Side-chain replacements in a minibinder directed at a syntaxin N-terminal domain protein

The target was a Syntaxin 6/10/61 N-terminal domain-containing protein from Neoptera.

Target sequence, possibly a single domain of the protein: MSLEDPFFAVKDEVFKALNKTRGLYLRWRELGENCASAEAEWTTNELRNSLRSIEWDLEDLEDTINILFNRKINIFIPLII

Starting binder sequence: MSSEEILRKLDRAEEVAERLREEARRRAESGSPLSEEALENAIAMLEELAELIRDIEEALRRRQ

Predicted complex (target, then binder):
């Protein structure tokens, strides 16, 4: 169902991760005055992990779209019409 | 880079993601296949998203 439409998968995961990243960033700013706390370190790691996850998703999607673009005849050309 | 700029880049990233969502909705409504033009637009938006994410990650790393 969504296998032929990578845009749905990207927007769902990426949008969720962006929303999480915003919340983590706002929390990180609040904790910044208390930079020695374990919570501040945990929040920084979670922020970093969230950004890395988005980056990986985008790289995977670029690779997938590049493959589809190279094989667009197989997927999107109805052929003889 | 400033905290204000980081928030601005996050807002921009959400805007680009929303555009991708809107284009996907339009394609589903019309029943149109994924055209070469739509592919090019999607790639450009994904590249912009990747650049925004890298900028934010680097800015956060610098402040830590």
């Amino acid at each position: 169902m969504s296998l032929e439409d990578p845009f749905f998968a990207v927007k769902d995961e990426v949008f969720k991760a962006l929303n999480k990243t915003r919340g983590l960033y706002l929390r990180w700013r609040e904790l910044g005055e208390n930079c020695a706390s374990a919570e501040a370190e945990w929040t920084t790691n979670e922020l970093r992990n969230s950004l890395r996850s988005i980056e990986w998703d985008l790289e995977d999607l670029e690779d997938t779209i590049n493959i589809l673009f190279n094989r667009k005849i197989n997927i999107f050309i109805p052929l003889i019409i | 880079m400033s905290s204000e700029e980081i928030l601005r880049k996050l807002d921009r990233a959400e805007e680009v993601a929303e555009r991708l969502r809107e284009e996907a909705r339009r394609r589903a409504e019309s029943g149109s296949p994924l055209s070469e033009e739509a592919l090019e637009n999607a790639i450009a938006m994904l590249e912009e998203l990747a650049e925004l994410i890298r900028d934010i990650e680097e800015a956060l790393r610098r402040r830590q």

No experiment stood behind the structures or binding outcomes described here; all were computed predictions.

The first trial applied A13G to the starting design, in whose first helix Ala13 rested against target Leu18. Predicted affinity improved, and the variant became the template, the best design so far and the basis for further replacements. Gly13 only grazed Leu18, but binder Leu49 now reached that residue and binder Leu46 met target Leu58, while binder Leu60 left target Tyr25. Removing the methyl group may have let the second helix settle closer to the target.

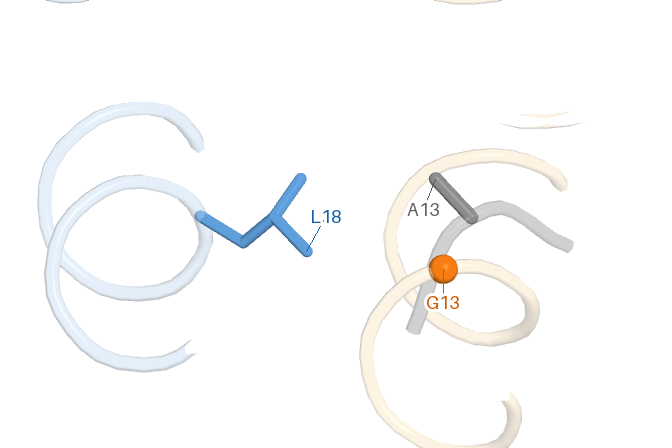
A13G beside target Leu18, with the old side chain in gray, the new residue in orange and the target in blue. The close-ups each come from a single predicted structure, whose polar contacts are dashed; the text follows the consensus of the predictions, so the two can differ.

The second trial combined S3Y+I43F. Binder Ser3 had touched target Tyr25 and Arg29, hydrogen bonding to the latter, and binder Ile43 had lain against target Ile73. Given this pair, the variant was expected to fall far short of the template in binding, and it was set aside. No reliable complex was modelled. Either aromatic ring might have crowded its site, but their effects could not be separated.

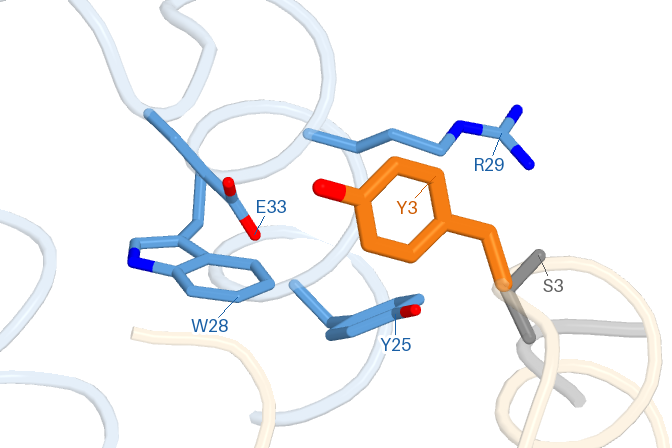
S3Y with target Tyr25, Trp28, Arg29 and Glu33.

The third trial, E57Y, replaced a second-helix glutamate that touched target Leu79. With tyrosine swapped in, the binder was predicted to bind much like the template, which was retained. Tyr57 kept that contact, reached target Leu51 and hydrogen bonded to target Arg52. Binder Leu39 and Leu49, however, parted from target Ile65 and Leu18, respectively, so gains and losses may have cancelled.

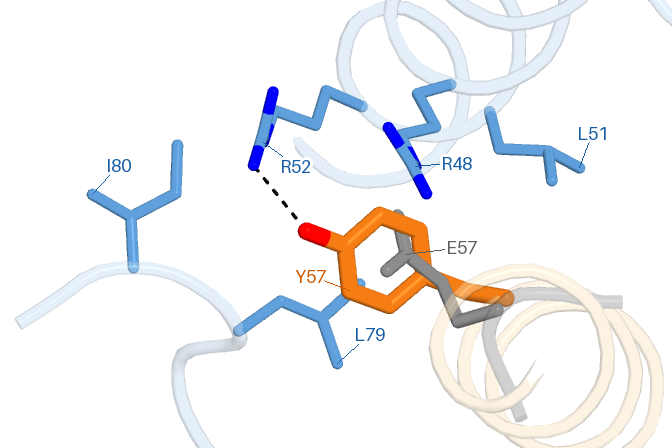
E57Y with target Arg48, Leu51, Arg52, Leu79 and Ile80.

In the fourth trial, E47D shortened a second-helix glutamate that lay against target Ile75. Computed affinity declined steeply, and Glu47 stayed. The variant could not be placed on the target with confidence. Since the charge was unchanged, shorter reach or the poorer helix propensity of aspartate offered the likelier explanation.

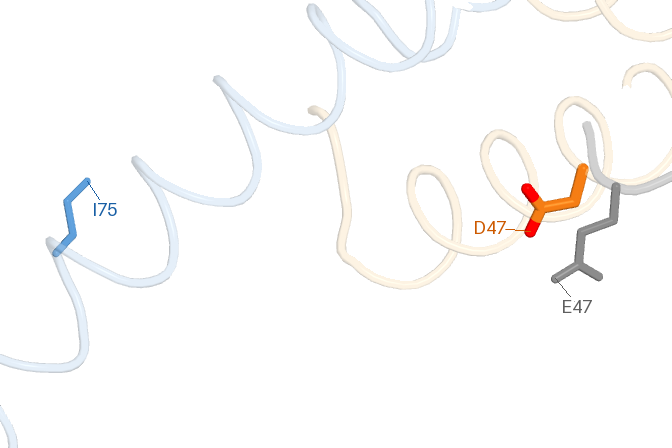
E47D beside target Ile75.

The fifth trial introduced A17I in the first helix, where Ala17 contacted target Phe15. The variant was expected to bind less well than the template and was dropped. Its binding geometry remained uncertain, leaving only the inference that isoleucine was too large or wrongly shaped for the space beside Phe15.

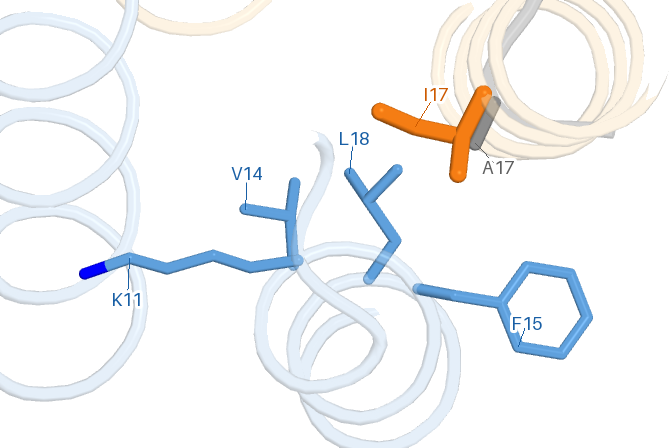
A17I with target Lys11, Val14, Phe15 and Leu18.

The sixth trial, R27Y, altered a first-helix arginine that formed a salt bridge with target Asp5 and leaned on target Phe8. The replacement gave a far weaker predicted binder and was not kept. No dependable arrangement of the two chains emerged. Tyrosine could not supply a positive charge for Asp5, which plausibly contributed to the loss.

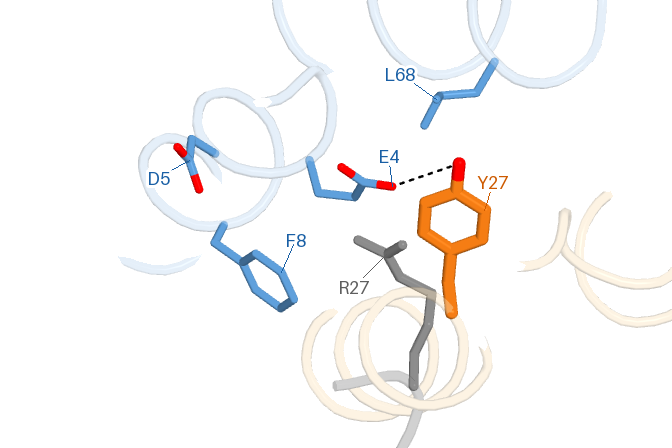
R27Y with target Glu4, Asp5, Phe8 and Leu68.

The seventh trial paired A17V+E48A. Binder Ala17 touched target Phe15, whereas Glu48, in the second helix, had no persistent partner on the target. Predicted affinity improved greatly, and both replacements entered the template. Val17 contacted target Val14, Phe15 and Leu18, while Ala48 still made no lasting contact. Binder Ala28, Ile56 and Ala59 also reached target Phe8, Leu47 and Trp28, respectively, although binder Leu10 left target Thr21. Valine may have filled a hydrophobic hollow too tight for isoleucine, but neither replacement was tested alone, so the gain belonged to the pair.

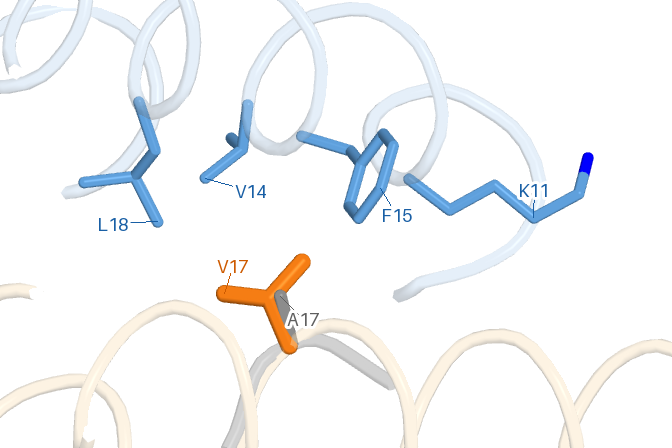
A17V with target Lys11, Val14, Phe15 and Leu18.

The eighth trial made L49V+R54F in the second helix, where Leu49 spanned target Leu18 and Leu58, and Arg54 only brushed target Ile75. Given these replacements, binding was expected to fall below that of the template, and neither was adopted. Val49 retained only Leu58, Phe54 met target Leu79, and binder Val17 lost its hold on target Leu18. Looser packing around Leu18 was a possible cause, although a cost from the phenylalanine could not be excluded.

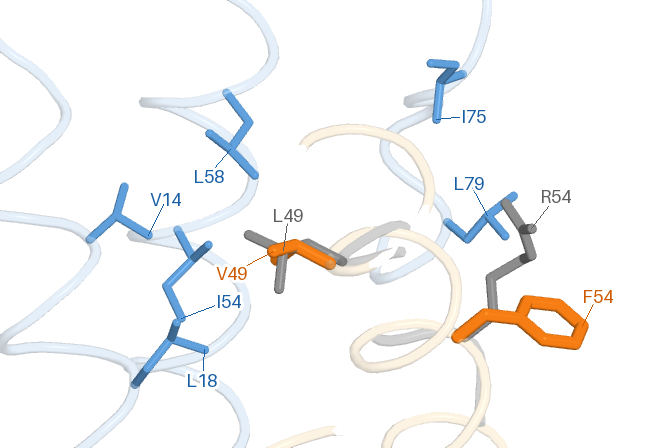
L49V+R54F with target Val14, Leu18, Ile54, Leu58, Ile75 and Leu79.

The ninth trial, L49W, enlarged the same binder leucine between target Leu18 and Leu58. With tryptophan in place, the binder ended up much weaker in the prediction, and the template stood. Trp49 kept both partners and added target Val14, but binder Val17 lost Val14, binder Arg21 lost target Lys11, and the salt bridge from binder Glu14 to target Arg22 disappeared. The bulky ring apparently made its own contacts at the expense of the middle of the first helix.

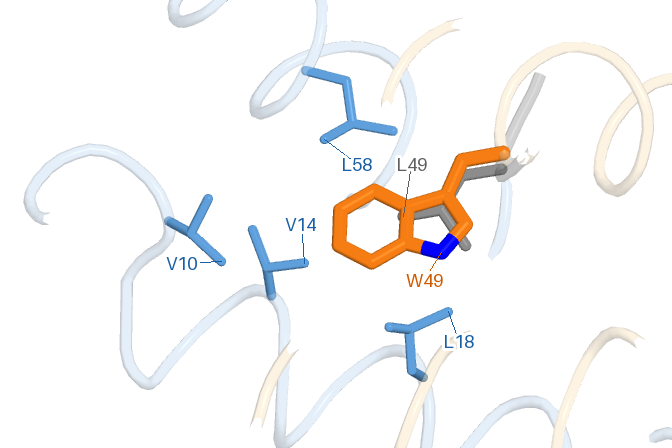
L49W with target Val10, Val14, Leu18 and Leu58.

In the tenth trial, L49R put a charged side chain in place of the leucine bridging target Leu18 and Leu58. Modelled affinity fell sharply, and Leu49 was again retained. No trustworthy bound structure was obtained, but burying a charge between two leucines would probably have been costly.

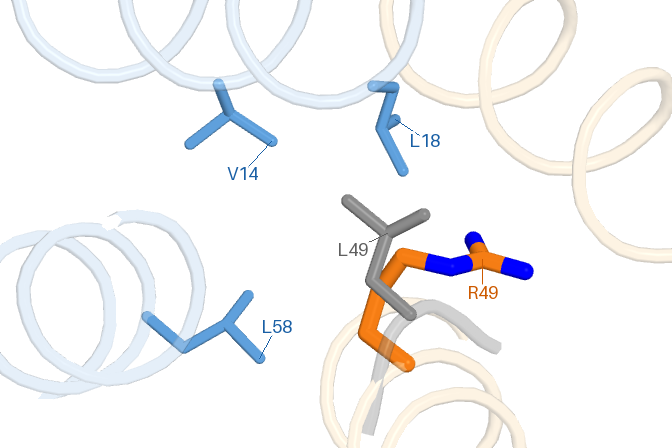
L49R with target Val14, Leu18 and Leu58.

The eleventh trial, A42Q, lengthened a second-helix alanine that touched Phe7 in the target's N-terminal loop. The variant was expected to surpass the template in binding and took its place. Gln42 stayed against Phe7 and added a hydrogen bond to target Asp5. Elsewhere, binder Ser3 and Glu4 engaged target Arg29, the latter through a salt bridge, and binder Arg21 packed against target Asp12, while binder Glu14 lost its bridge to target Arg22. Glutamine seemed to suit this mixed site, offering methylene groups to the ring and an amide to the carboxylate.

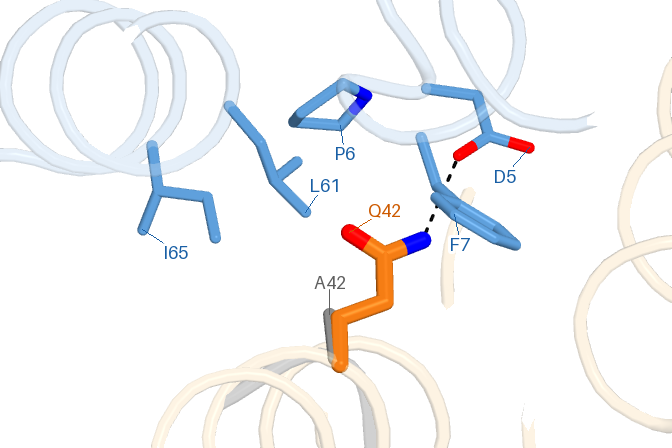
A42Q with target Asp5, Pro6, Phe7, Leu61 and Ile65.

The twelfth trial introduced L52F at a second-helix position in marginal contact with target Leu18. The exchange produced a far weaker predicted binder and was discarded. Phe52 found no stable partner, so its own contacts did not explain the result. Binder Ser3 and Glu4 lost target Arg29, and binder Leu10 moved from target Tyr25 to Thr21, suggesting that the ring had shifted the first helix indirectly.

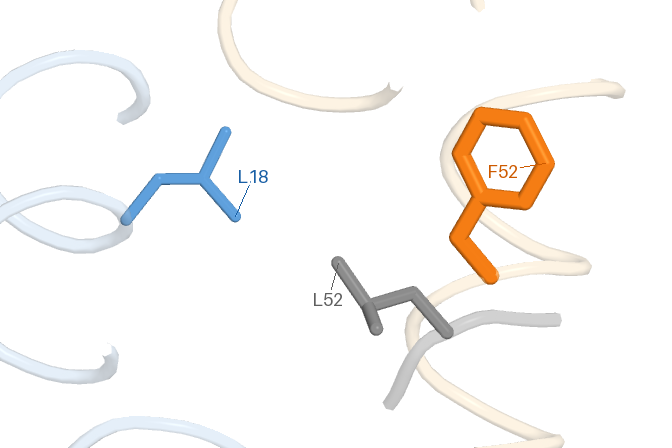
L52F near target Leu18.

In the thirteenth trial, L46I altered a second-helix leucine surrounded by target Leu58, Leu61, Glu62, Ile75 and Phe76. Predicted affinity showed no real departure from the template, which kept Leu46. Ile46 held all these partners except Glu62, and a salt bridge between binder Glu36 and target Arg71 was lost. The pocket appeared to accept either branching pattern at this side-chain size.

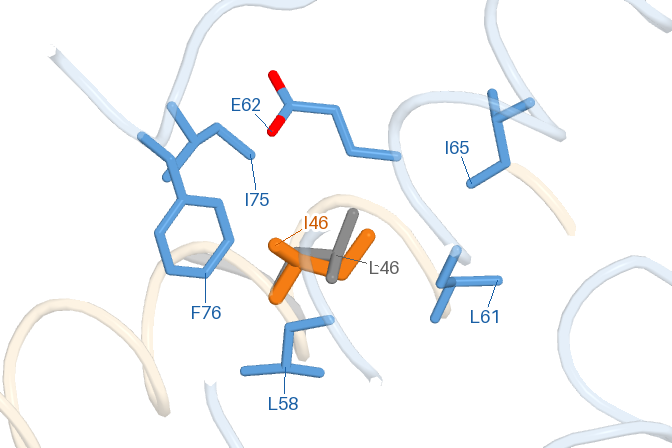
L46I with target Leu58, Leu61, Glu62, Ile65, Ile75 and Phe76.

The fourteenth trial, R21Y, replaced a first-helix arginine that lay along target Lys11, Asp12 and Phe15 and formed a salt bridge with Asp12. Given tyrosine, the variant was expected to fall short of the template in binding and was not carried forward. Tyr21 touched only Lys11, and binder Ala24 lost contact with that lysine. The rigid, neutral ring probably reproduced neither the reach of arginine nor its charge pairing.

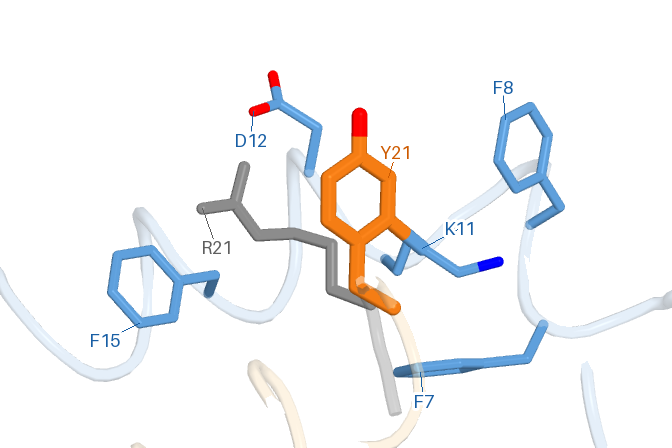
R21Y with target Phe7, Phe8, Lys11, Asp12 and Phe15.

The fifteenth trial made A50L in the second helix, where Ala50 sat against target Phe76. With leucine swapped in, predicted binding was much weaker, so alanine remained. Leu50 contacted target Glu55, Leu58 and Glu59 instead of Phe76. Some polar contacts formed elsewhere, but binder Glu4 lost its bridge to target Arg29 and binder Glu18 left target Phe15. The site may have lacked room for leucine, pushing it toward acidic residues and disturbing the wider fit.

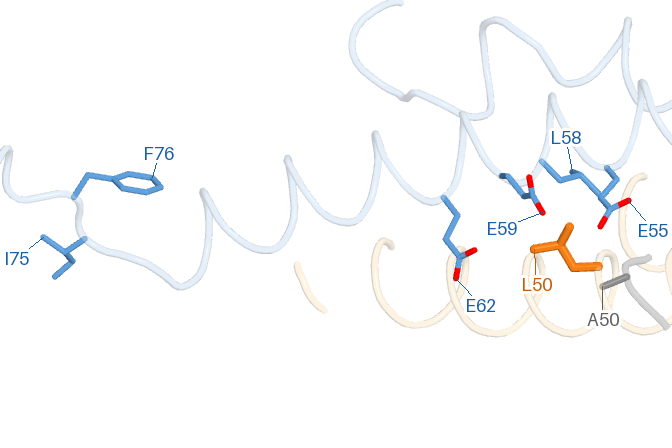
A50L with target Glu55, Leu58, Glu59, Glu62, Ile75 and Phe76.

In the sixteenth trial, E57N neutralized binder Glu57, which in this template lay near the like charge of target Glu55. Computed affinity was essentially unchanged, and the template was kept. Asn57 made only glancing contact with target Leu51. The repulsion it removed had presumably been minor, consistent with the earlier tolerance of tyrosine here.

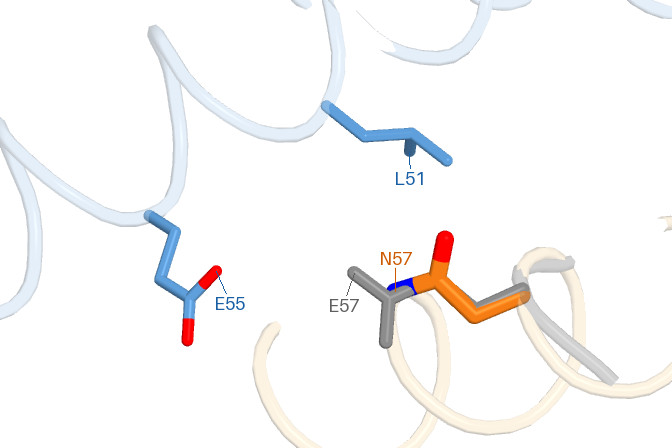
E57N with target Leu51 and Glu55.

The seventeenth trial, L52I, returned to the binder leucine that skimmed target Leu18. The variant was expected to roughly equal the template in binding and was not adopted. Ile52 had no consistent target contact, while binder Ile56 gained one with target Tyr25. Together with the phenylalanine result, this suggested that size and shape mattered more at this position than direct contact.

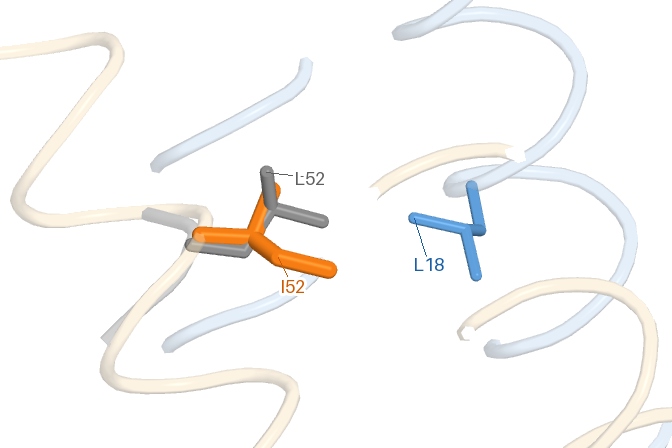
L52I near target Leu18.

The best design overall was that of the eleventh trial, which carried A13G+A17V+A42Q+E48A. Its interface was modelled with confidence, and it was predicted to bind far better than the starting design.

Final binder sequence: MSSEEILRKLDRGEEVVERLREEARRRAESGSPLSEEALENQIAMLEALAELIRDIEEALRRRQ

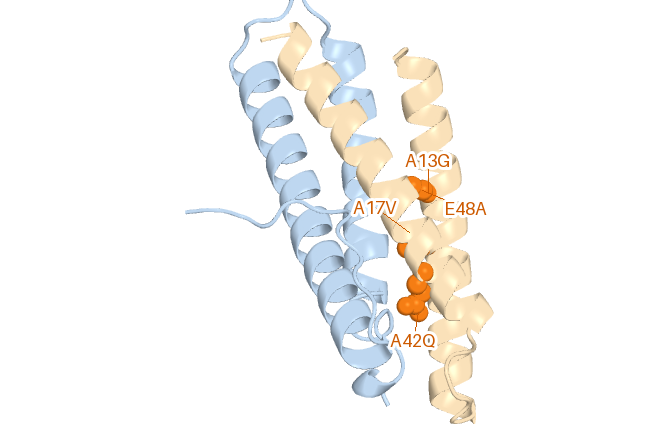
The final complex, with the target in pale blue, the binder in pale orange and the side chains that differ from the start as orange spheres.

Taken together, the predictions favored a binder that covered the target's hydrophobic helical face with closely sized aliphatic side chains. At the centre, these were binder Val17 against target Val14, Phe15 and Leu18 (tested only alongside binder Ala48), binder Leu49 between target Leu18 and Leu58, and leucine or isoleucine at binder position 46. Small residues were preferred nearby, with glycine at binder position 13 and alanine at 50. Binder Leu7, Leu10, Ile53, Ile56 and Leu60 extended the modelled surface toward target Tyr25, Trp28 and Leu51, although they were never varied.

Toward the target's N-terminal end, the predictions favored polar partners for its acidic residues: binder Arg21 for target Asp12, and binder Arg27 and Gln42 for target Asp5. Binder position 57 tolerated both alternatives tried. Within the binder, the predictions argued against isoleucine at 17, tyrosine at 21 or 27, aspartate at 47, tryptophan or arginine at 49, leucine at 50 and phenylalanine at 52. Added bulk was often unfavorable in the models, even where the new side chain itself touched more of the target.